Interviewer: The target is a D-isomer specific 2-hydroxyacid dehydrogenase catalytic domain-containing protein from Actinomycetota.

Target sequence: MSVVAYAPDLIDRSKLSAAAPELRFVNRPGDLAAAAVGAELVVVDLARPGVLEVLAEVTAVARVIGFGSHVDRATLEQADAAGCEAMPRSQFFRSLGELLSP

Starting nanobody, numbered sequentially along the chain: QVQLQESGGGLVQAGGSLRLSCTTSGFRSLIPTLSWFRQAPGEEREFVGEIRVGLEITRYADSVKGRFTISRDNAKNTFYLQMNSLKTEDTAVYYCARPNRGVGDRDNPAVYDPWGQGTQVTVSS

Co-folded model of the target and the binder:
């Protein structure tokens, strides 16, 4: 499964890499749209500055799942409105194997 | 790789109720977004509704609001479409589908893959 991610937290990156060993990380939100071309899935940390601003570009070319704080409903809803499948962080990481497995 | 299978269609009188199922194979526990569409003879596929599991939201086409409800079982491999107060205009083949691209216009069938085979619902007067 071809997966691209923007998730700067080192523990998050470790969990993502374990679930999808061929996953590629990008270092900046501005790199997401280009990296997303041809990707089966893009994963984004919605809490990071700049991510919400690029989401519409990324969702136009790829399926995007985003995780964020369950208490920041506004961010989750804004991501959803841009075409991202937004979910609480705990739900995302609990389901990681099911989301990223071929 | 991933497959969707609808079931539960049949013949029902107007005013009646019917529950459709969409079972996933090749998936495990979570599909973040699943949608139902329907197609009457000679028409294009029409959006019926969707469930977005992560936000715990459902959304419905105006023609079915208040009558249809989408849900998912606790085992996370089956989605349901509960159809109440059925009308003859609801007669169609019903499909479940997963979005392949995340665009804001999830009413558009072109952004979905895979699709189920469909199940026929016929509502008689």
């Amino acid at each position: 499964m071809s997966v691209v991610a923007y998730a700067p937290d080192l523990i998050d990156r470790s969990k993502l890499s374990a679930a999808a060993p061929e996953l590629r990380f990008v270092n900046r939100p501005g790199d997401l749209a280009a990296a997303a071309v041809g990707a089966e899935l893009v994963v984004v940390d919605l809490a990071r500055p700049g991510v919400l601003e690029v989401l519409a570009e990324v969702t136009a070319v790829a399926r995007v799942i985003g995780f964020g704080s369950h208490v920041d409903r506004a961010t989750l809803e804004q991501a959803d409105a841009a075409g991202c499948e937004a979910m609480p962080r705990s739900q995302f990481f609990r389901s990681l194997g099911e989301l990223l497995s071929p | 790789q991933v497959q969707l299978q609808e079931s539960g269609g049949g013949l029902v009188q107007a005013g009646g109720s019917l529950r459709l199922s969409c079972t996933t194979s090749g998936f495990r526990s979570l599909i973040p977004t699943l949608s139902w569409f329907r197609q009457a003879p000679g028409e294009e596929r029409e959006f019926v509704g969707e469930i977005r599991v992560g936000l715990e939201i459902t959304r419905y086409a105006d023609s079915v609001k208040g009558r249809f409800t989408i849900s998912r079982d606790n085992a996370k491999n089956t989605f349901y479409l509960q159809m109440n107060s059925l009308k003859t205009e609801d007669t169609a083949v019903y499909y479940c589908a997963r979005p392949n691209r995340g665009v804001g216009d999830r009413d558009n069938p072109a952004v979905y893959d895979p699709w189920g085979q469909g199940t026929q619902v016929t509502v008689s007067s």

Designer: All structures and binding changes here are computed predictions, unconfirmed by measurement.

Interviewer: Rate the binder substitution R101G as positive, negative or null for affinity.

Designer: Negative, most likely. In CDR3, R101 brushes the target stretch from T59 to R63. With glycine, the complex cannot be modelled reliably, so extra loop flexibility is only a possible cause. The starting design remains the incumbent.

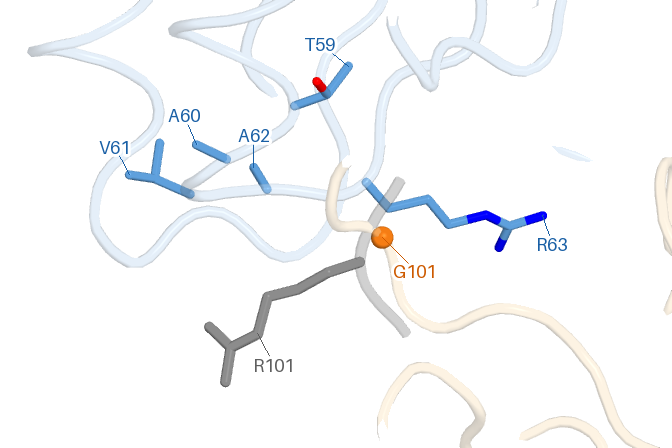
R101G beside target T59 to R63, with the old side chain gray, the new orange and target residues blue. Each close-up shows one of several predicted models, with close polar atoms joined by dashes; the text goes by what most predictions agree on, which may be fewer bonds.

Interviewer: Does I57W gain or lose affinity against the incumbent?

Designer: It is predicted to lose affinity. This CDR2 position trades a glancing contact with target R73 for one with D80, while binder L30 leaves target M87. The bulky ring may shift the binder without adding useful packing of its own.

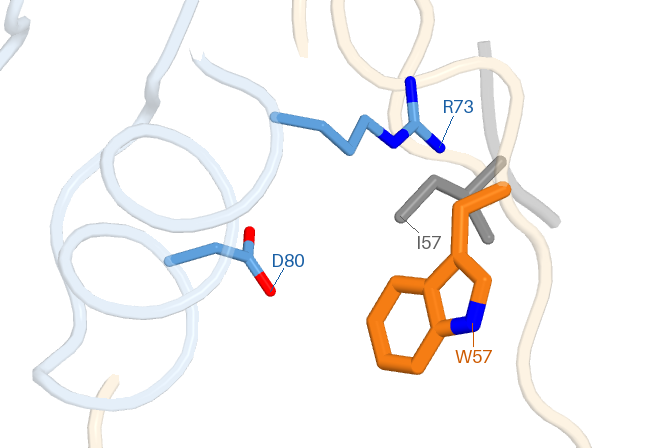
I57W with target R73 and D80.

Interviewer: Frankly, is N100E bad news for binding?

Designer: Yes, predicted binding suffers. An acid in CDR3 might pair with target R63, but glutamate only grazes it, as asparagine does. Binder P32 also loses its packing against target L99.

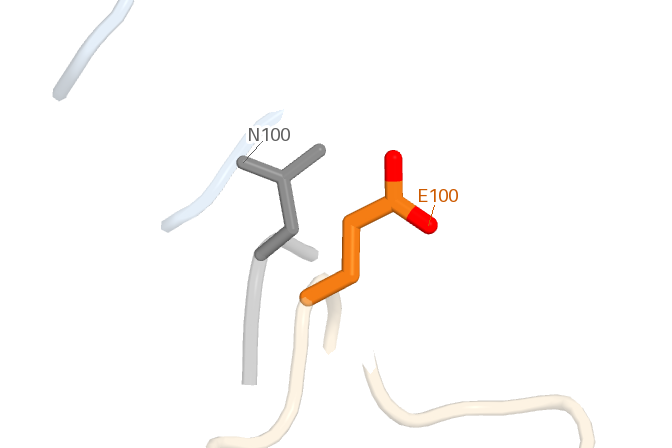
N100E, with no target residue near enough to draw.

Interviewer: Would you expect T33I to destabilise the complex?

Designer: Yes, it is likely destabilised severely. T33 in CDR1 lightly touches target E85, and the variant has no dependable pose. Isoleucine removes a hydroxyl that could suit that acid, though this is an inference.

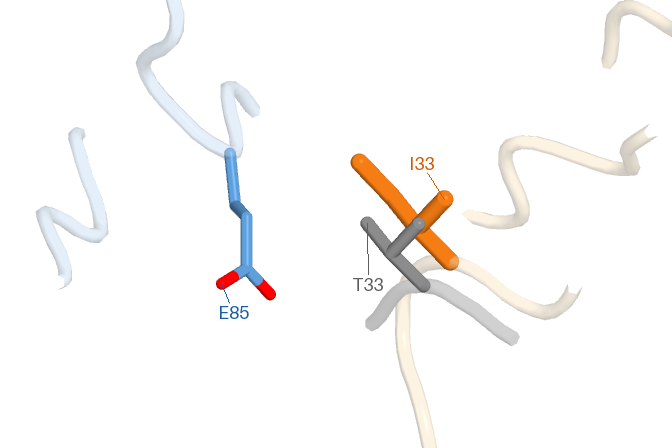
T33I with target E85.

Interviewer: What verdict would you give G54F?

Designer: Neutral; predicted binding is about flat. G54 in CDR2 skims the target around M87, whereas phenylalanine rests against M87 and Q91. Binder L30 meanwhile gives up target M87 and picks up E98, perhaps cancelling the benefit. The incumbent stays.

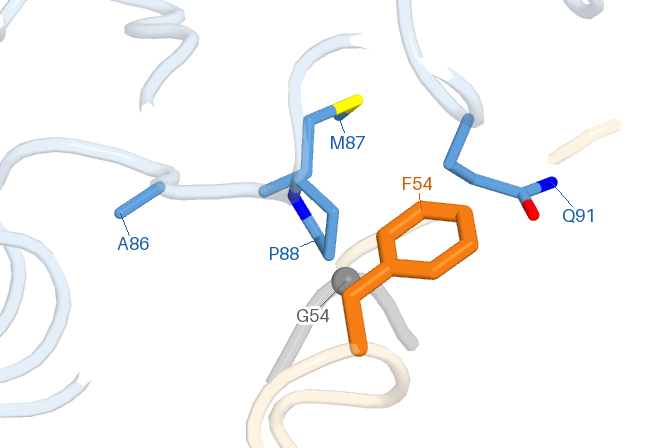
G54F with target A86, M87, P88 and Q91.

Interviewer: True or false: V103L would boost affinity.

Designer: True, predicted affinity goes up. Valine in CDR3 hardly reaches target G83, but the longer leucine packs against G83 and E85 and forms a backbone hydrogen bond with G83.

Binder G102 and R52 gain hydrogen bonds to the target backbone at A62 and C84, respectively. Target D80 loses packing from R52 but gains a salt bridge with binder R59. Leucine seems to seat the loop better, and V103L joins the incumbent.

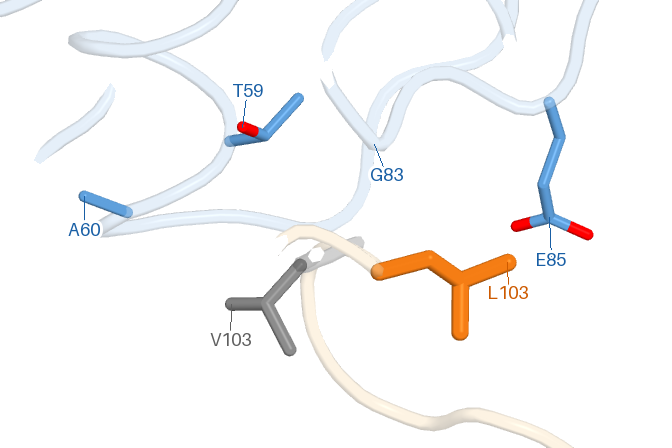
V103L with target T59, A60, G83 and E85.

Interviewer: Is P32V positive, negative or null for affinity?

Designer: Positive, most likely. Proline in CDR1 lies against target M87 and L99, and valine keeps only M87, so the contacts don't explain the gain. Removing proline's backbone constraint may help. The incumbent now carries P32V/V103L.

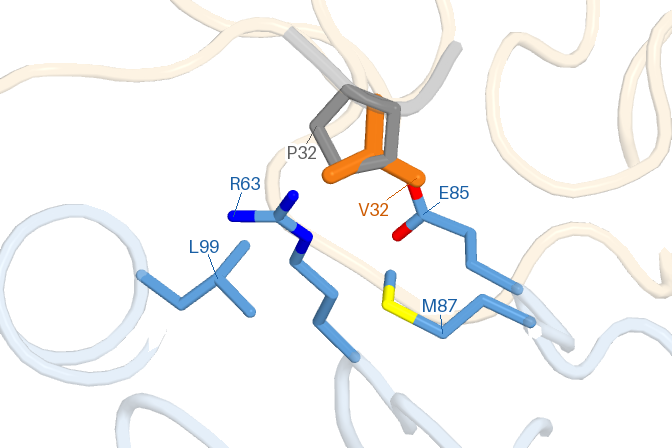
P32V with target R63, E85, M87 and L99.

Interviewer: Does S29I gain or lose affinity against that incumbent?

Designer: It loses affinity in the prediction. Either CDR1 residue merely brushes target E98, so isoleucine may leave a greasy group exposed. Binder L55 loses target A86, although binder R106 gains a salt bridge to target D80.

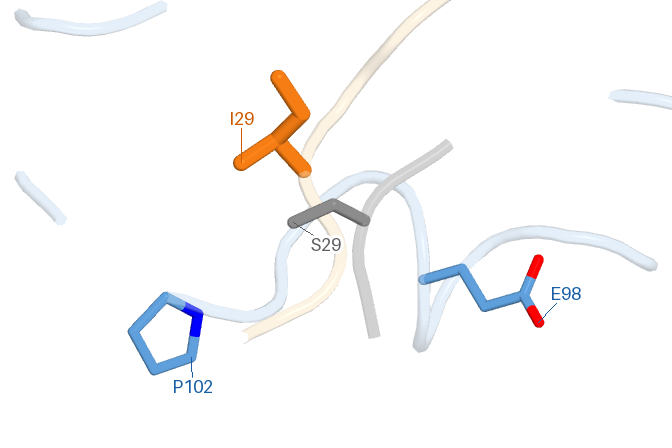
S29I with target E98 and P102.

Interviewer: Is L30D bad news for binding?

Designer: Yes, binding is expected to suffer. This CDR1 residue exchanges packing against target L99 for a salt bridge and a backbone hydrogen bond with R63, and binder L55 stops packing against target R73. The charge pair apparently cannot repay the lost hydrophobic contact.

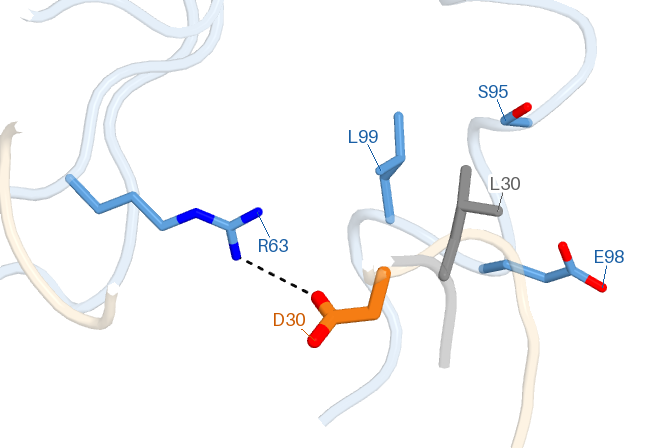
L30D with target R63, S95, E98 and L99.

Interviewer: Would N100D destabilise the complex?

Designer: No, stability likely stays about the same. Like asparagine, aspartate only skims target R63 from CDR3, and no salt bridge forms. The incumbent keeps N100.

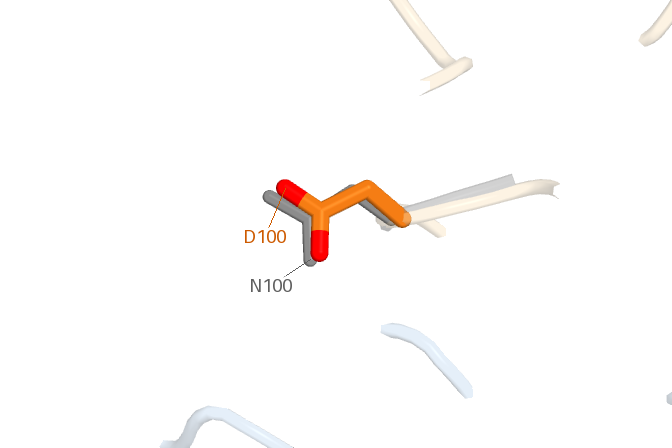
N100D, with no target residue close enough to show.

Interviewer: Your verdict on L103S?

Designer: Very unfavourable; predicted binding drops sharply. Serine loses leucine's packing against target G83 and E85 and the backbone bond to G83. The bonds from binder R52 and G102 to the target backbone also go, suggesting that leucine supports its neighbours. New contacts from binder F27 and R28 at the target's chain ends don't compensate.

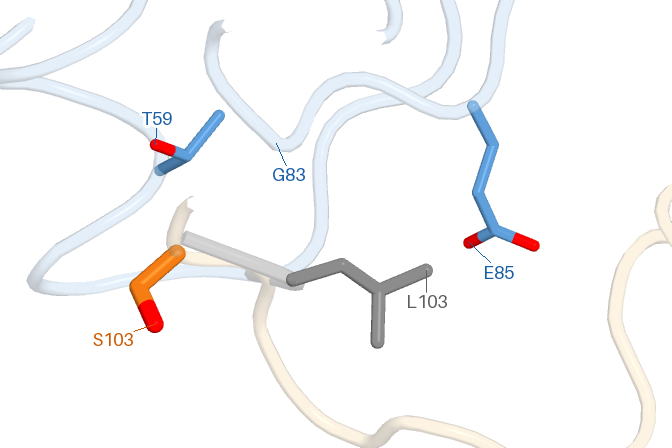
L103S with target T59, G83 and E85.

Interviewer: True or false: R106D would boost affinity.

Designer: False; computed affinity falls steeply. R106 in CDR3 only grazes target D80, and aspartate holds no lasting contact. Binder R52 and G102 lose their bonds to the target backbone, and binder L55 leaves target A86. Repulsion from D80 or a reshaped loop could be responsible.

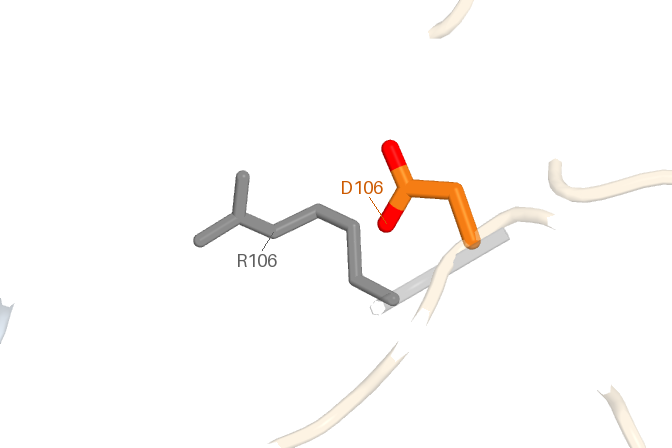
R106D, with the old binder overlaid on the new pose and no target residue near enough to draw.

Interviewer: Rate R28F as positive, negative or null.

Designer: Negative, by prediction. Arginine in CDR1 lightly touches target E98 and S101, while phenylalanine settles against M1 and L99. Its CDR1 neighbours gain contacts too, but binder R52, L55 and L103 lose theirs with target C84, A86 and E85, respectively. The ring may draw the binder away from more valuable interactions.

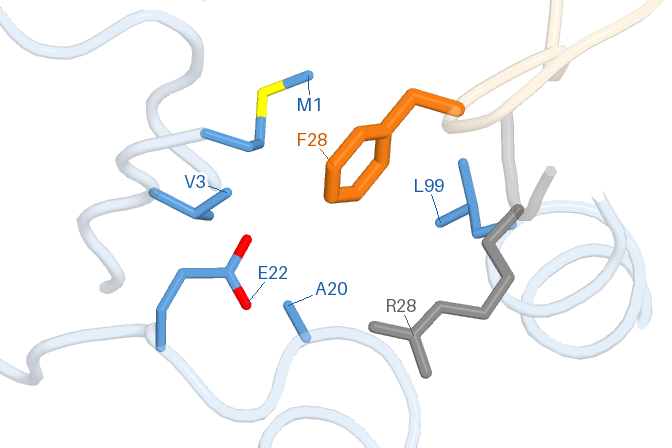
R28F, with the old binder overlaid on the new pose, beside target M1, V3, A20, E22 and L99.

Interviewer: Does L103N gain or lose affinity?

Designer: It is modelled to lose affinity. Asparagine moves to target A60, abandoning G83 and E85, and binder R52 and G102 again lose their bonds to the target backbone. It is close to leucine in size, so hydrophobic character probably matters too.

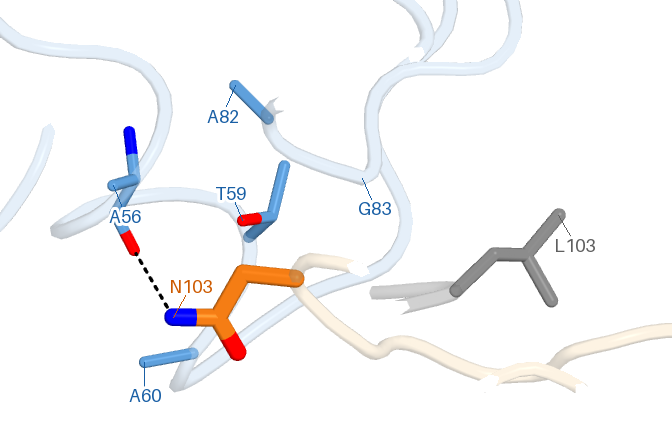
L103N, with the old binder overlaid on the new pose, beside target A56, T59, A60, A82 and G83.

Interviewer: Plainly, is G102S bad news?

Designer: Yes, predicted binding suffers badly. Glycine in CDR3 bonds backbone to backbone with target A62. Serine leans on target T59 instead, and binder L103 loses its bond to target G83. This arrangement may need glycine's small size or unusual backbone angles.

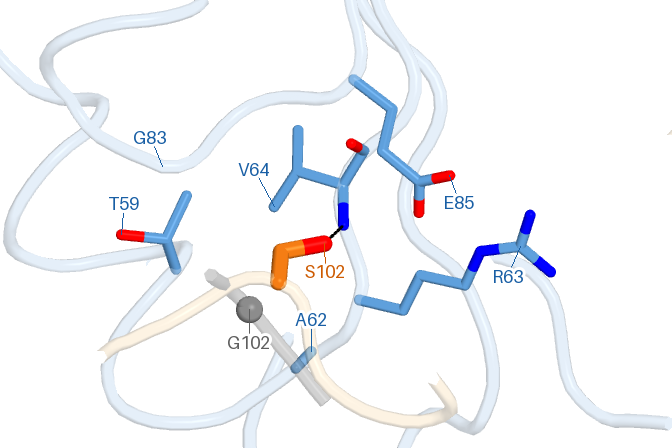
G102S with target T59, A62, R63, V64, G83 and E85.

Interviewer: Would you expect R52Y to destabilise the complex?

Designer: Yes, the predicted destabilisation is large. R52 in CDR2 makes a salt bridge with target D80 and a hydrogen bond to the backbone of C84. Tyrosine cannot supply that charge, a plausible cause, though the variant's placement is too uncertain to read.

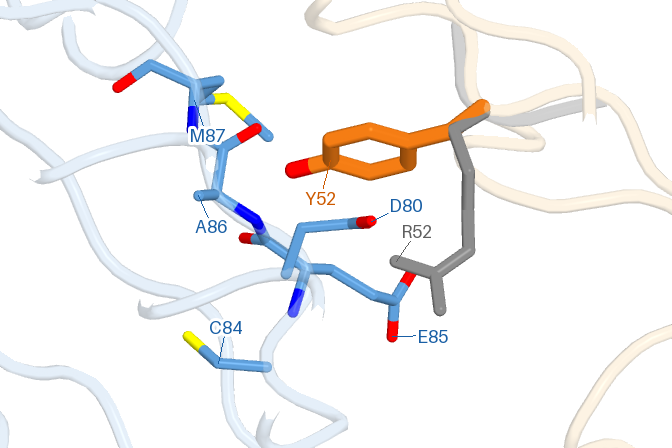
R52Y with target D80 and C84 to M87.

Interviewer: What verdict would you give G54F on the P32V/V103L incumbent?

Designer: Favourable; predicted binding goes up. The ring again turns glycine's faint contacts into packing against target M87 and Q91. Binder L30 gains target E98 and binder I57 gains target D80, although the binder's R52 bond to target C84 and L55 packing against target R73 are lost. In this step L30 has no M87 contact to surrender, which may explain the different outcome. G54F is kept.

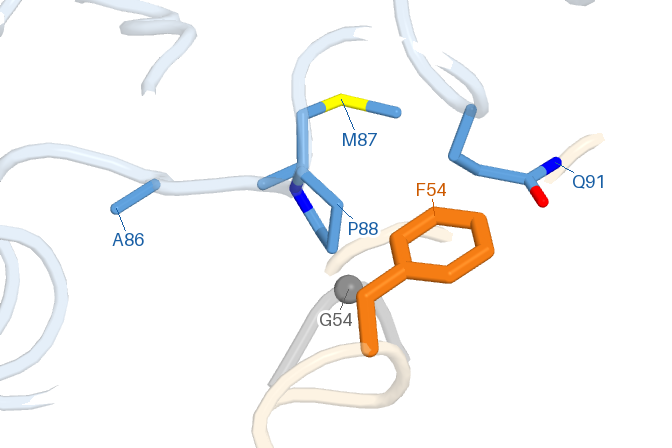
G54F with target A86, M87, P88 and Q91.

Interviewer: Which design is best overall?

Designer: P32V/G54F/V103L, which is predicted to bind far better than the start and has a confidently modelled interface.

Its sequence: QVQLQESGGGLVQAGGSLRLSCTTSGFRSLIVTLSWFRQAPGEEREFVGEIRVFLEITRYADSVKGRFTISRDNAKNTFYLQMNSLKTEDTAVYYCARPNRGLGDRDNPAVYDPWGQGTQVTVSS

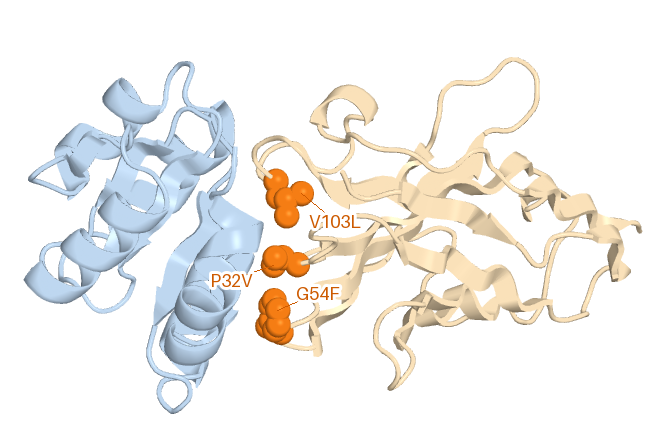
The final complex, with the target pale blue, the binder pale orange and the P32V/G54F/V103L side chains as orange spheres.

Interviewer: What does this target want from a binder?

Designer: The predictions favour hydrophobic packing alongside polar partners for the target's acids. In CDR3, that means leucine at 103 against target G83 and E85, with glycine at 102. In CDR2, R52 and R59 pair with target D80, F54 covers target M87 and Q91, and L55 lies against target L76, D80 and A86. In CDR1, L30 packs against target E98 and L99, valine is preferred to proline at 32, and T33 hydrogen bonds to target E85.

They disfavour polar residues at binder position 103, an acid at 30 or 106, isoleucine at 29 or 33, and the aromatics tried at 28, 52 and 57. Acids at 100 bring no predicted gain, and R101 is better kept than cut to glycine. A residue with little contact is not necessarily free to change, and a neutral substitution can become useful once other positions have changed.